# Shaping a nanobody against a Microbacterium N-acetyltransferase domain protein

The starting design is a nanobody that sits across strands and neighboring loops of its target, an N-acetyltransferase domain-containing protein from Microbacterium. All structures here are computed, so every effect on binding is a prediction, not a measurement.

Target sequence: MPAGSPDCARSPTRVPAAPGAPERTYPVGVTELRFTNEADASRYTLYRGDDLVGVLDYRDDGRTVAMTRAYTVPTFRGHGYAGDLVSRAVGELEQRGDRGVIPVCWYVADWFEANPAHRGLLKRTA

Starting nanobody: QVQLQESGGGLVQAGGSLRLSCAASGRSFDFSNMGWYRQAPGKERELVATIFDNAGSFYADSVRGRFTIARDNAKNTVYLQMNSLNPEDTAVYYCNAETYDSYGGSEEDYWGQGTQVTVSS

Here is the predicted structure of the unmutated complex.
Amino acid sequence: MPAGSPDCARSPTRVPAAPGAPERTYPVGVTELRFTNEADASRYTLYRGDDLVGVLDYRDDGRTVAMTRAYTVPTFRGHGYAGDLVSRAVGELEQRGDRGVIPVCWYVADWFEANPAHRGLLKRTA
Amino acid sequence: QVQLQESGGGLVQAGGSLRLSCAASGRSFDFSNMGWYRQAPGKERELVATIFDNAGSFYADSVRGRFTIARDNAKNTVYLQMNSLNPEDTAVYYCNAETYDSYGGSEEDYWGQGTQVTVSS
């Protein structure tokens, strides 16, 4: 997580979970996470209670969702929340089936590399 | 370039209130988030509160319910209303802002010079 180096992500020091890897576990008593697609703001949002944990900004043209920025609030960095947020956003889009994804943000691109089972969402360019 | 100007610090008795302000100036810019950090003597700088451009906010557990962050997008200004202050809130408070640059350059952190808040018992 070097500051200022990636142009689209201020987030964790960990890569996304490897394919088939167990889900990250958190200490007992962790408040439930709330995932929301705030379409009016063009962002997926993750909350812990009333606290914003992070956001995943996007641009949606009706066919393709370009995931442009991943941000995790500094206190929550290093706990895998950015990967969790990308995973939840990808899952929602797979369930809908009406969008492709362009991983504009390097963090999202790395996430797809680490999770190749989801590459069917990637828009093939030509 | 962006310049952050903080104000509102000072000495206050325990139980009192202060309102910090941080105004951003310079050329046209888009901030993705603005916030406040603090650093007490001998301690590391810690995040107090942050607020996104038209979205939610975060508060450290130590200030939750007592502090309120607010943002005036028209003036590029962030405020921190601090109520029920106690001596553990004594610190230098720093304004922070991050820019969101669409041409793919660096995302940059900007910091104010800090304002002292001292809470006497």
């Amino acid at each position: 997580m070097p500051a200022g180096s990636p142009d689209c992500a201020r987030s964790p020091t960990r890569v996304p979970a490897a394919p088939g890897a167990p889900e990250r576990t958190y200490p007992v008593g962790v408040t439930e996470l709330r995932f929301t697609n705030e379409a009016d703001a063009s962002r997926y949002t993750l909350y812990r209670g009333d606290d914003l944990v992070g956001v995943l900004d996007y641009r949606d043209d009706g066919r393709t969702v370009a995931m442009t920025r991943a941000y995790t609030v500094p206190t929550f960095r290093g706990h895998g929340y950015a990967g969790d947020l990308v995973s939840r956003a990808v899952g929602e889009l797979e369930q809908r089936g009406d969008r492709g994804v362009i991983p504009v943000c390097w963090y999202v691109a790395d996430w797809f590399e680490a999770n190749p089972a989801h590459r069917g969402l990637l828009k093939r360019t030509a | 370039q962006v310049q952050l100007q903080e104000s509102g610090g000072g000495l206050v008795q325990a139980g009192g209130s202060l309102r910090l302000s941080c105004a951003a100036s310079g050329r046209s810019f888009d901030f993705s988030n603005m916030g406040w950090y603090r650093q007490a003597p001998g301690k590391e700088r810690e995040l107090v509160a942050t607020i996104f451009d038209n979205a939610g906010s975060f508060y450290a557990d130590s200030v939750r319910g007592r502090f309120t962050i607010a943002r005036d997008n028209a003036k590029n200004t962030v405020y921190l209303q601090m109520n029920s202050l106690n001596p553990e809130d004594t610190a230098v408070y720093y304004c922070n802002a991050e820019t969101y640059d669409s041409y793919g350059g660096s995302e940059e952190d900007y910091w104010g010079q800090g304002t002292q808040v001292t809470v006497s018992s």

Residues are numbered sequentially along each chain, not by an antibody convention.

All three of the binder's variable loops, or CDRs, reach the target. In CDR1, Ser32 hydrogen-bonds to target Arg69, and Asn33 to target Tyr71. CDR2 lays Phe52 and Phe58 on a largely hydrophobic surface, pairs the backbone of Ser57 with that of target Leu52, and forms a salt bridge from Asp53 to target Arg43. In CDR3, Tyr100 leans on target Arg69, while Glu98, Glu107 and Asp109 between them form salt bridges with target Arg10 and Arg69.

The framework also takes part. Its Leu47 rests on target Pro74, and its Arg64 pairs with target Asp51, which lies near the like charge of binder Asp61.

Each mutant is made from and compared with the best design so far, called the template.

## CDR1 and CDR2 on the target's strands

What happens on changing binder phenylalanine 58 to leucine, when its ring lies against target Asp51, Val73, Thr75 and Phe76?

Predicted affinity stays about level, and the template is kept. The nanobody adopts a different pose, with Leu58 against target Leu52, Val55 and Tyr71. Leucine appears to find other hydrophobic partners, so the tie does not show that it can fill the ring's original place.

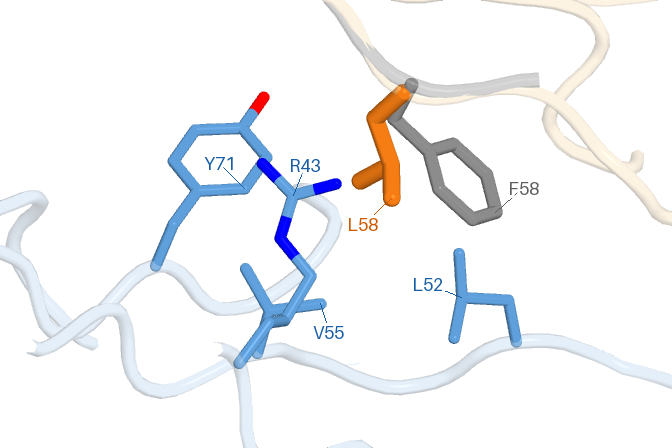
Phenylalanine 58 to leucine, with the old binder laid onto the new pose, shows the old side chain in gray, the new one in orange, and target Arg43, Leu52, Val55 and Tyr71 in blue. Here and below, any dashes link polar atoms that lie close in one sampled model; the description keeps to bonds found in a majority of the models.

Binder Ser32 hydrogen-bonds to target Arg69. How does the edit of serine 32 to isoleucine fare?

The mutant underperforms in silico and is set aside. It cannot be placed reliably on the target, so its contacts are unknown. Isoleucine has no hydroxyl to offer the arginine, and its branched bulk may also crowd the site.

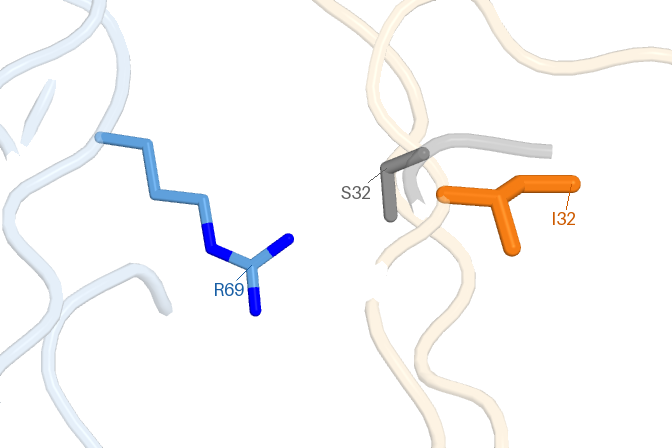
Serine 32 to isoleucine is shown beside target Arg69.

Binder Asp53 pairs with target Arg43, and binder Phe58 covers the patch around target Val73 and Phe76. What follows from changing aspartate 53 to leucine together with phenylalanine 58 to histidine?

Predicted affinity decreases, and neither edit is kept. No dependable binding arrangement emerges. Leucine removes the charge needed for the salt bridge, and histidine brings a more polar ring to a mostly hydrophobic patch. Either or both could be responsible.

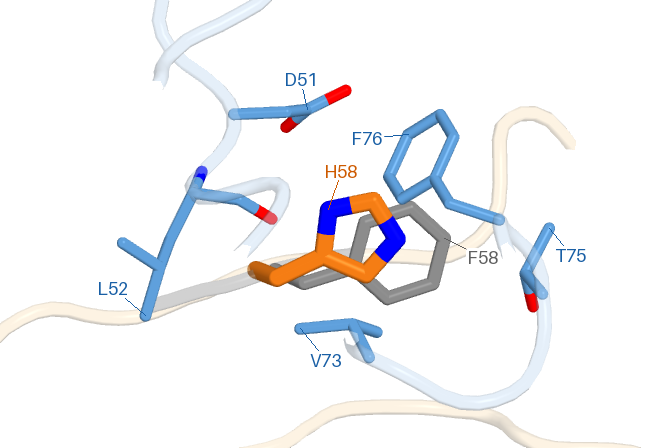
Phenylalanine 58 to histidine is laid onto the earlier pose, among target Asp51, Leu52, Val73, Thr75 and Phe76.

Binder Gly56 only grazes target Tyr47 and Leu52. What is the effect of changing glycine 56 to tryptophan?

This mutant underperforms the template in silico and is dropped, with its position on the target uncertain. Light contact need not mean a roomy pocket, and the large indole ring may simply not fit.

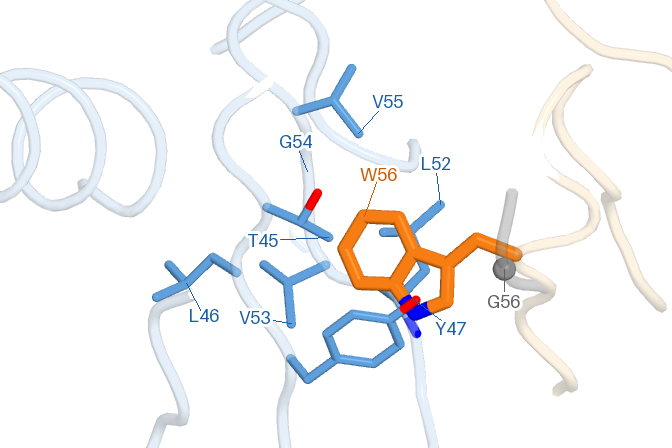
Glycine 56 to tryptophan is overlaid on the earlier pose, near target Thr45, Tyr47, Leu52 and Val55.

Binder Phe52 rests on target Leu52, Val55 and Tyr71. What comes of changing phenylalanine 52 to tyrosine?

Predicted affinity increases, and this mutant becomes the template. In a shifted pose, the ring still meets target Val55 and Tyr71, and Tyr52 now hydrogen-bonds to target Asp57. Tyrosine probably suits this spot because hydrophobic surface borders a charged group. Elsewhere, binder Asp61 is no longer close to target Asp51, but binder Glu107 approaches the like charge of target Asp7.

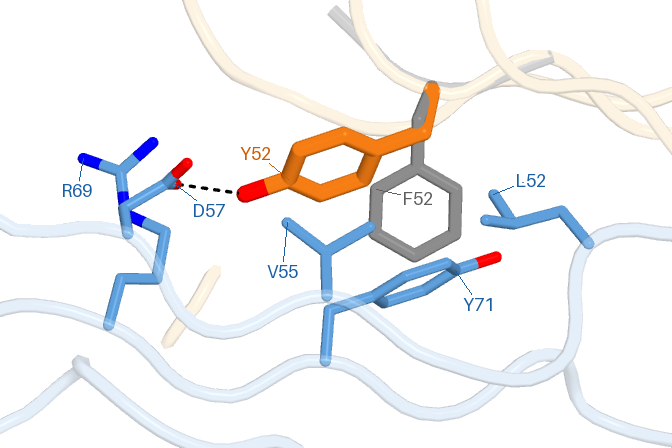
Phenylalanine 52 to tyrosine is shown with the old binder laid onto the new pose, amid target Leu52, Val55, Asp57, Arg69 and Tyr71.

Binder Tyr52 now engages target Val55, Asp57 and Tyr71, while Thr99 in CDR3 has no lasting target contact. How does a mutant combining tyrosine 52 to valine and threonine 99 to asparagine compare?

It underperforms in silico, so both edits are discarded. Its pose is unresolved. Valine lacks tyrosine's reach and hydroxyl, a plausible cause, though an effect of Asn99 on the shape of CDR3 cannot be excluded.

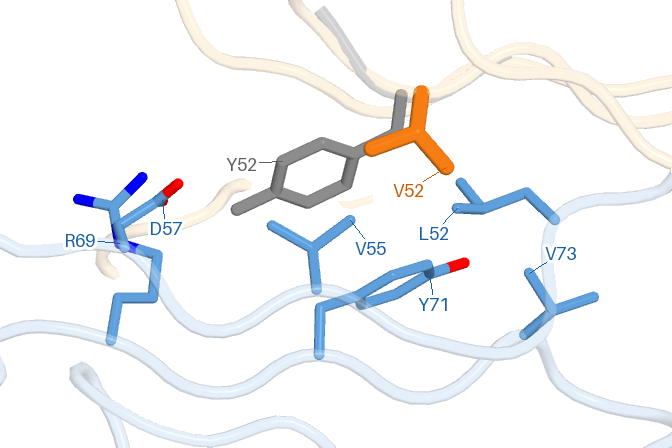
Tyrosine 52 to valine appears with target Leu52, Val55, Asp57, Arg69, Tyr71 and Val73.

## CDR3 and the target's N-terminal loop

In the template, binder Glu98 lies against target Arg10. What does changing glutamate 98 to leucine do?

Predicted affinity decreases sharply, and Glu98 stays. The mutant yields no trustworthy pose. Leucine is broadly similar in size but uncharged, which suggests that an acidic or polar group matters beside this arginine.

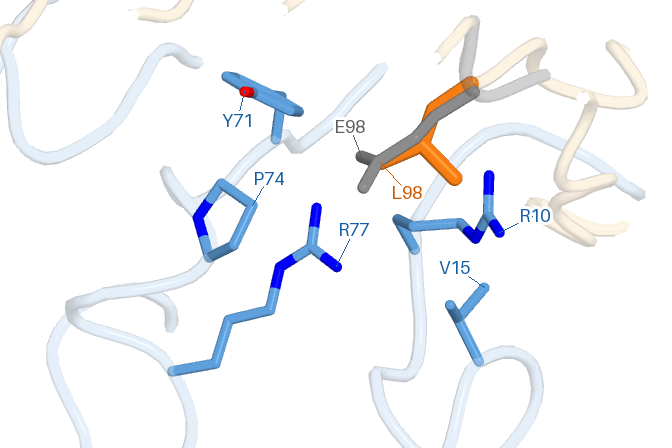
Glutamate 98 to leucine is laid onto the earlier pose, with target Arg10, Val15, Tyr71, Pro74 and Arg77.

Binder Ser102 just brushes target Pro6. What results from changing serine 102 to asparagine?

The mutant roughly matches the template in silico and is not adopted. The pose shifts, and Asn102 finds no consistent partner. This position probably lies at the fringe of the interface, where a modest polar swap matters little.

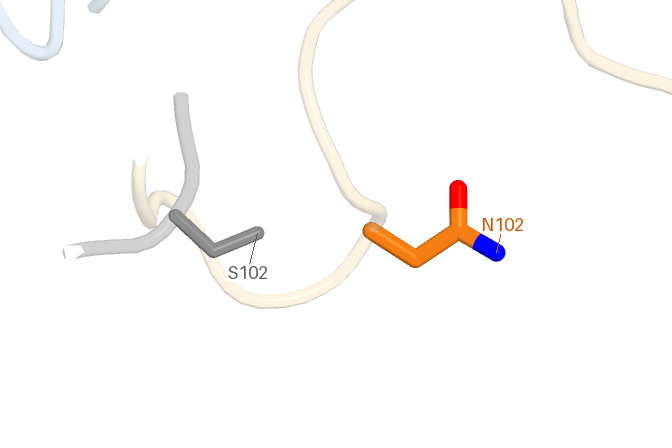
Serine 102 to asparagine is shown with the old binder laid onto the new pose and no target residue near enough to draw.

## Across CDR2 and CDR3

Binder Phe58 still contacts target Asp51, Val73, Thr75 and Phe76. How does the design respond to changing phenylalanine 58 to tyrosine?

Predicted affinity is essentially unchanged, and the template keeps phenylalanine. Although the pose shifts, Tyr58 touches the same residues. The ring seems to do the same job, with the added hydroxyl gaining no evident hydrogen bond.

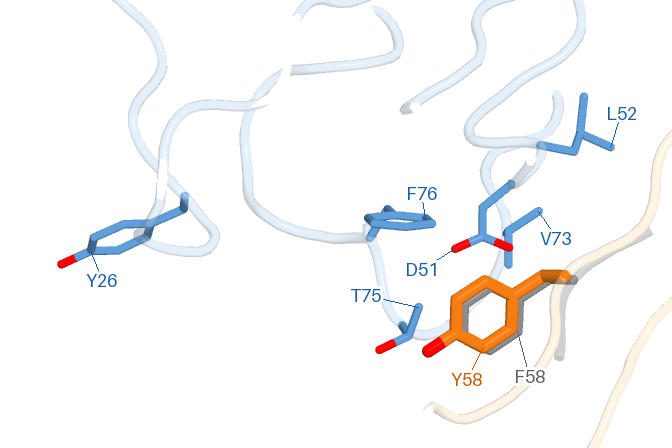
Phenylalanine 58 to tyrosine is drawn with target Tyr26, Asp51, Leu52, Val73, Thr75 and Phe76.

Binder Gly56 skims target Tyr47 and Leu52, and binder Glu107 sits near target Asp7. What happens when glycine 56 to asparagine is combined with glutamate 107 to tyrosine?

The mutant outperforms the template in silico by a wide margin, and both edits are carried forward. Asn56 hydrogen-bonds to target Glu38, Arg43 and Tyr47 while nestling against Tyr47 and Leu52. Tyr107 lies along target Asp7 and Arg10. The pose shifts, also bringing binder Tyr52 against target Arg43.

A compact amide can both donate and accept hydrogen bonds, which may explain why asparagine suits a site where tryptophan fares poorly. Tyr107 plausibly trades charge repulsion for surface contact. Because the edits arrive together, neither can be given the credit alone.

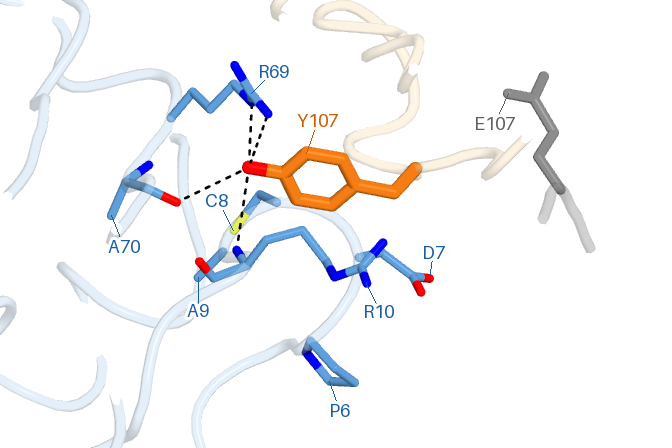
Glutamate 107 to tyrosine is shown with the old binder laid onto the new pose, near target Pro6 through Arg10, Arg69 and Ala70.

In this template, binder Ser102 makes only glancing contact with target Val104. What about changing serine 102 to tryptophan?

Predicted affinity decreases, so serine remains. Trp102 forms no persistent contact with the target, and the contacts do not explain the loss.

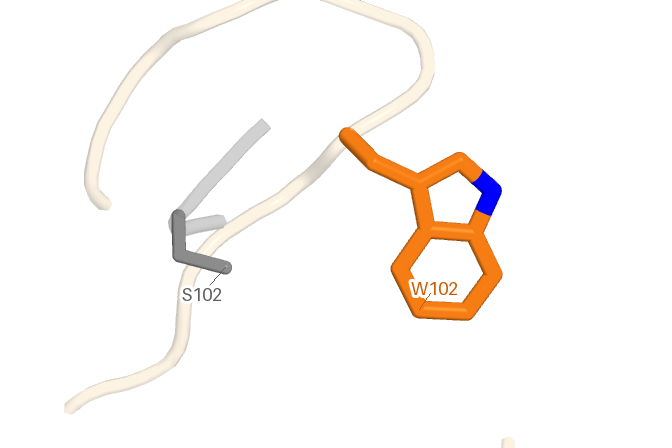
Serine 102 to tryptophan is shown with the old binder laid onto the new pose and no target residue within drawing range.

Binder Tyr52 now touches target Arg43, Val55, Asp57 and Tyr71, and hydrogen-bonds to Asp57 and Arg69. What follows from returning tyrosine 52 to phenylalanine?

The mutant underperforms heavily in silico, and tyrosine is retained. Phe52 settles on target Leu52, Val55 and Tyr71 without those hydrogen bonds. As the pose shifts, binder Asn54 gains contact with target Ala41, but binder Asn33 leaves target Tyr71, binder Thr50 leaves target Val73, and binder Asn56 loses its hydrogen bond to target Arg43. The edit removes only a hydroxyl, so that group probably helps hold the surrounding interface in register.

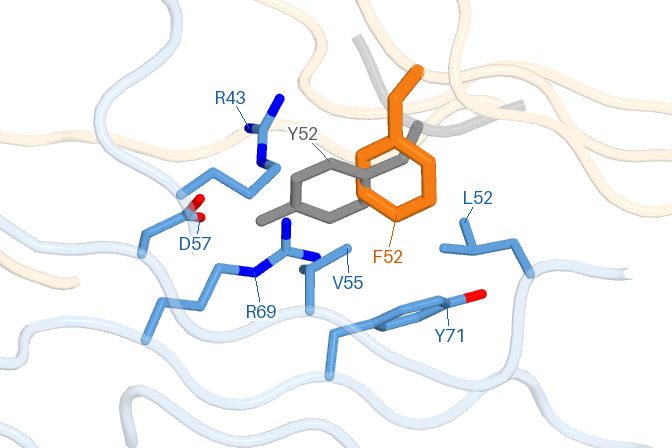
Tyrosine 52 to phenylalanine is shown among target Arg43, Leu52, Val55, Asp57, Arg69 and Tyr71.

## Around the target's charged side chains

Binder Asp53 forms a salt bridge with target Arg43. How does changing aspartate 53 to tryptophan turn out?

A large decrease in predicted affinity follows, and the template stands. The mutant has no convincing placement on the target. Lost charge pairing, added bulk or both may be responsible. The earlier mutant containing Leu53 also fits a preference for aspartate, although it carries a second edit.

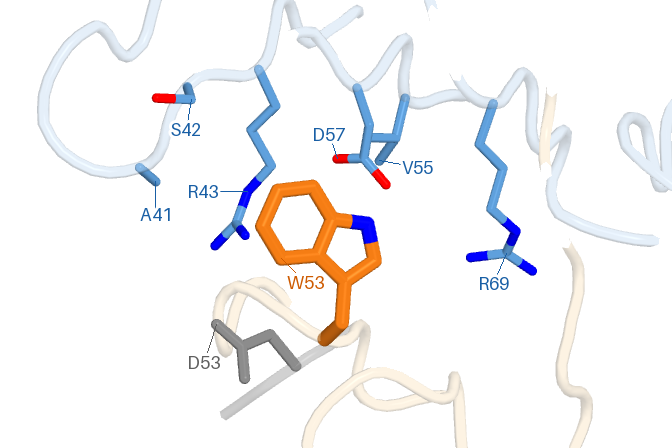
Aspartate 53 to tryptophan is overlaid on the earlier pose, beside target Ala41, Ser42, Arg43, Val55, Asp57 and Arg69.

Binder Tyr59 scarcely reaches target Asp51. What is the result of changing tyrosine 59 to arginine?

This mutant outperforms the template in silico and replaces it. Arg59 forms both a salt bridge and a backbone hydrogen bond with target Asp51, and binder Asp53 gains close packing with target Arg43. A long, positive side chain likely makes better use of the nearby carboxylate than a neutral ring does.

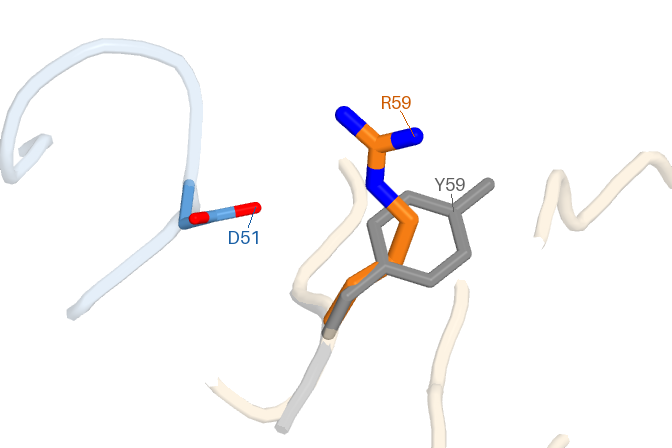
Tyrosine 59 to arginine is shown next to target Asp51.

Binder Asp109 makes a salt bridge with target Arg10. What does changing aspartate 109 to asparagine bring?

Predicted affinity holds about steady, and the edit is not kept. The bridge disappears, leaving Asn109 in faint contact with target Ala3. Binder Tyr107 trades target Arg10 for Pro6, binder Tyr52 gains packing with target Arg69, and binder Asp53 loses packing with target Arg43. The bridge may contribute little, or the rearrangement may offset its loss.

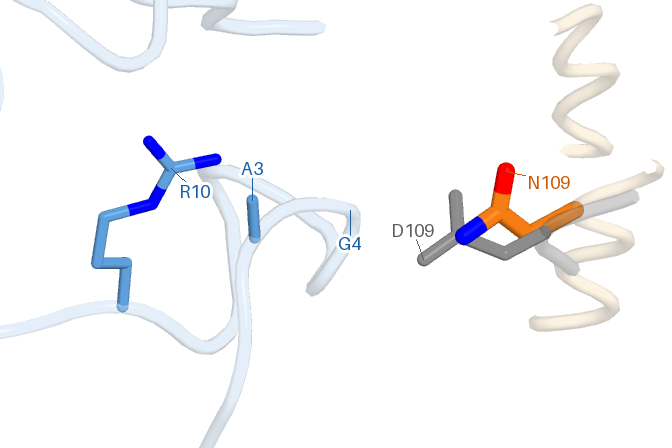
Aspartate 109 to asparagine appears with target Ala3, Gly4 and Arg10.

## The whole interface

The best design overall carries phenylalanine 52 to tyrosine, glycine 56 to asparagine, tyrosine 59 to arginine and glutamate 107 to tyrosine. It far outperforms the starting design in silico, and its interface is predicted with moderate confidence.

Final nanobody: QVQLQESGGGLVQAGGSLRLSCAASGRSFDFSNMGWYRQAPGKERELVATIYDNANSFRADSVRGRFTIARDNAKNTVYLQMNSLNPEDTAVYYCNAETYDSYGGSYEDYWGQGTQVTVSS

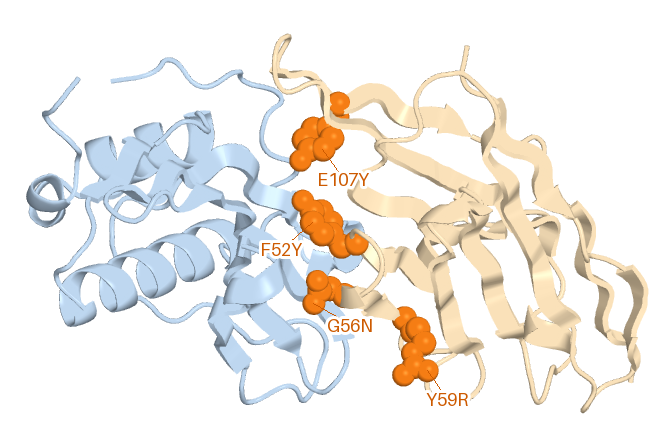
The final complex shows the target in pale blue and the binder in pale orange, with side chains that differ from the start as orange spheres.

Against this target, the predictions favor a CDR2 that combines ring packing with well-matched polar groups. Binder position 52 calls for tyrosine, with its ring on target Val55 and Tyr71 and hydrogen bonds to target Asp57 and Arg69. At position 58, either phenylalanine or tyrosine covers the patch around target Val73 and Phe76. A small amide at 56, facing target Glu38, Arg43 and Tyr47, is favored in combination with a neutral aromatic at 107 against the target's N-terminal loop.

The predictions also favor complementary charges: aspartate at 53 for target Arg43, arginine at 59 for target Asp51, and glutamate at 98 for target Arg10. The charge at 109 appears dispensable, and neither edit at 102 offers a gain.

To preserve predicted affinity, avoid removing the hydroxyl of binder Tyr52, putting hydrophobic side chains in place of binder Ser32, Asp53 or Glu98, or placing tryptophan at 56 or 102.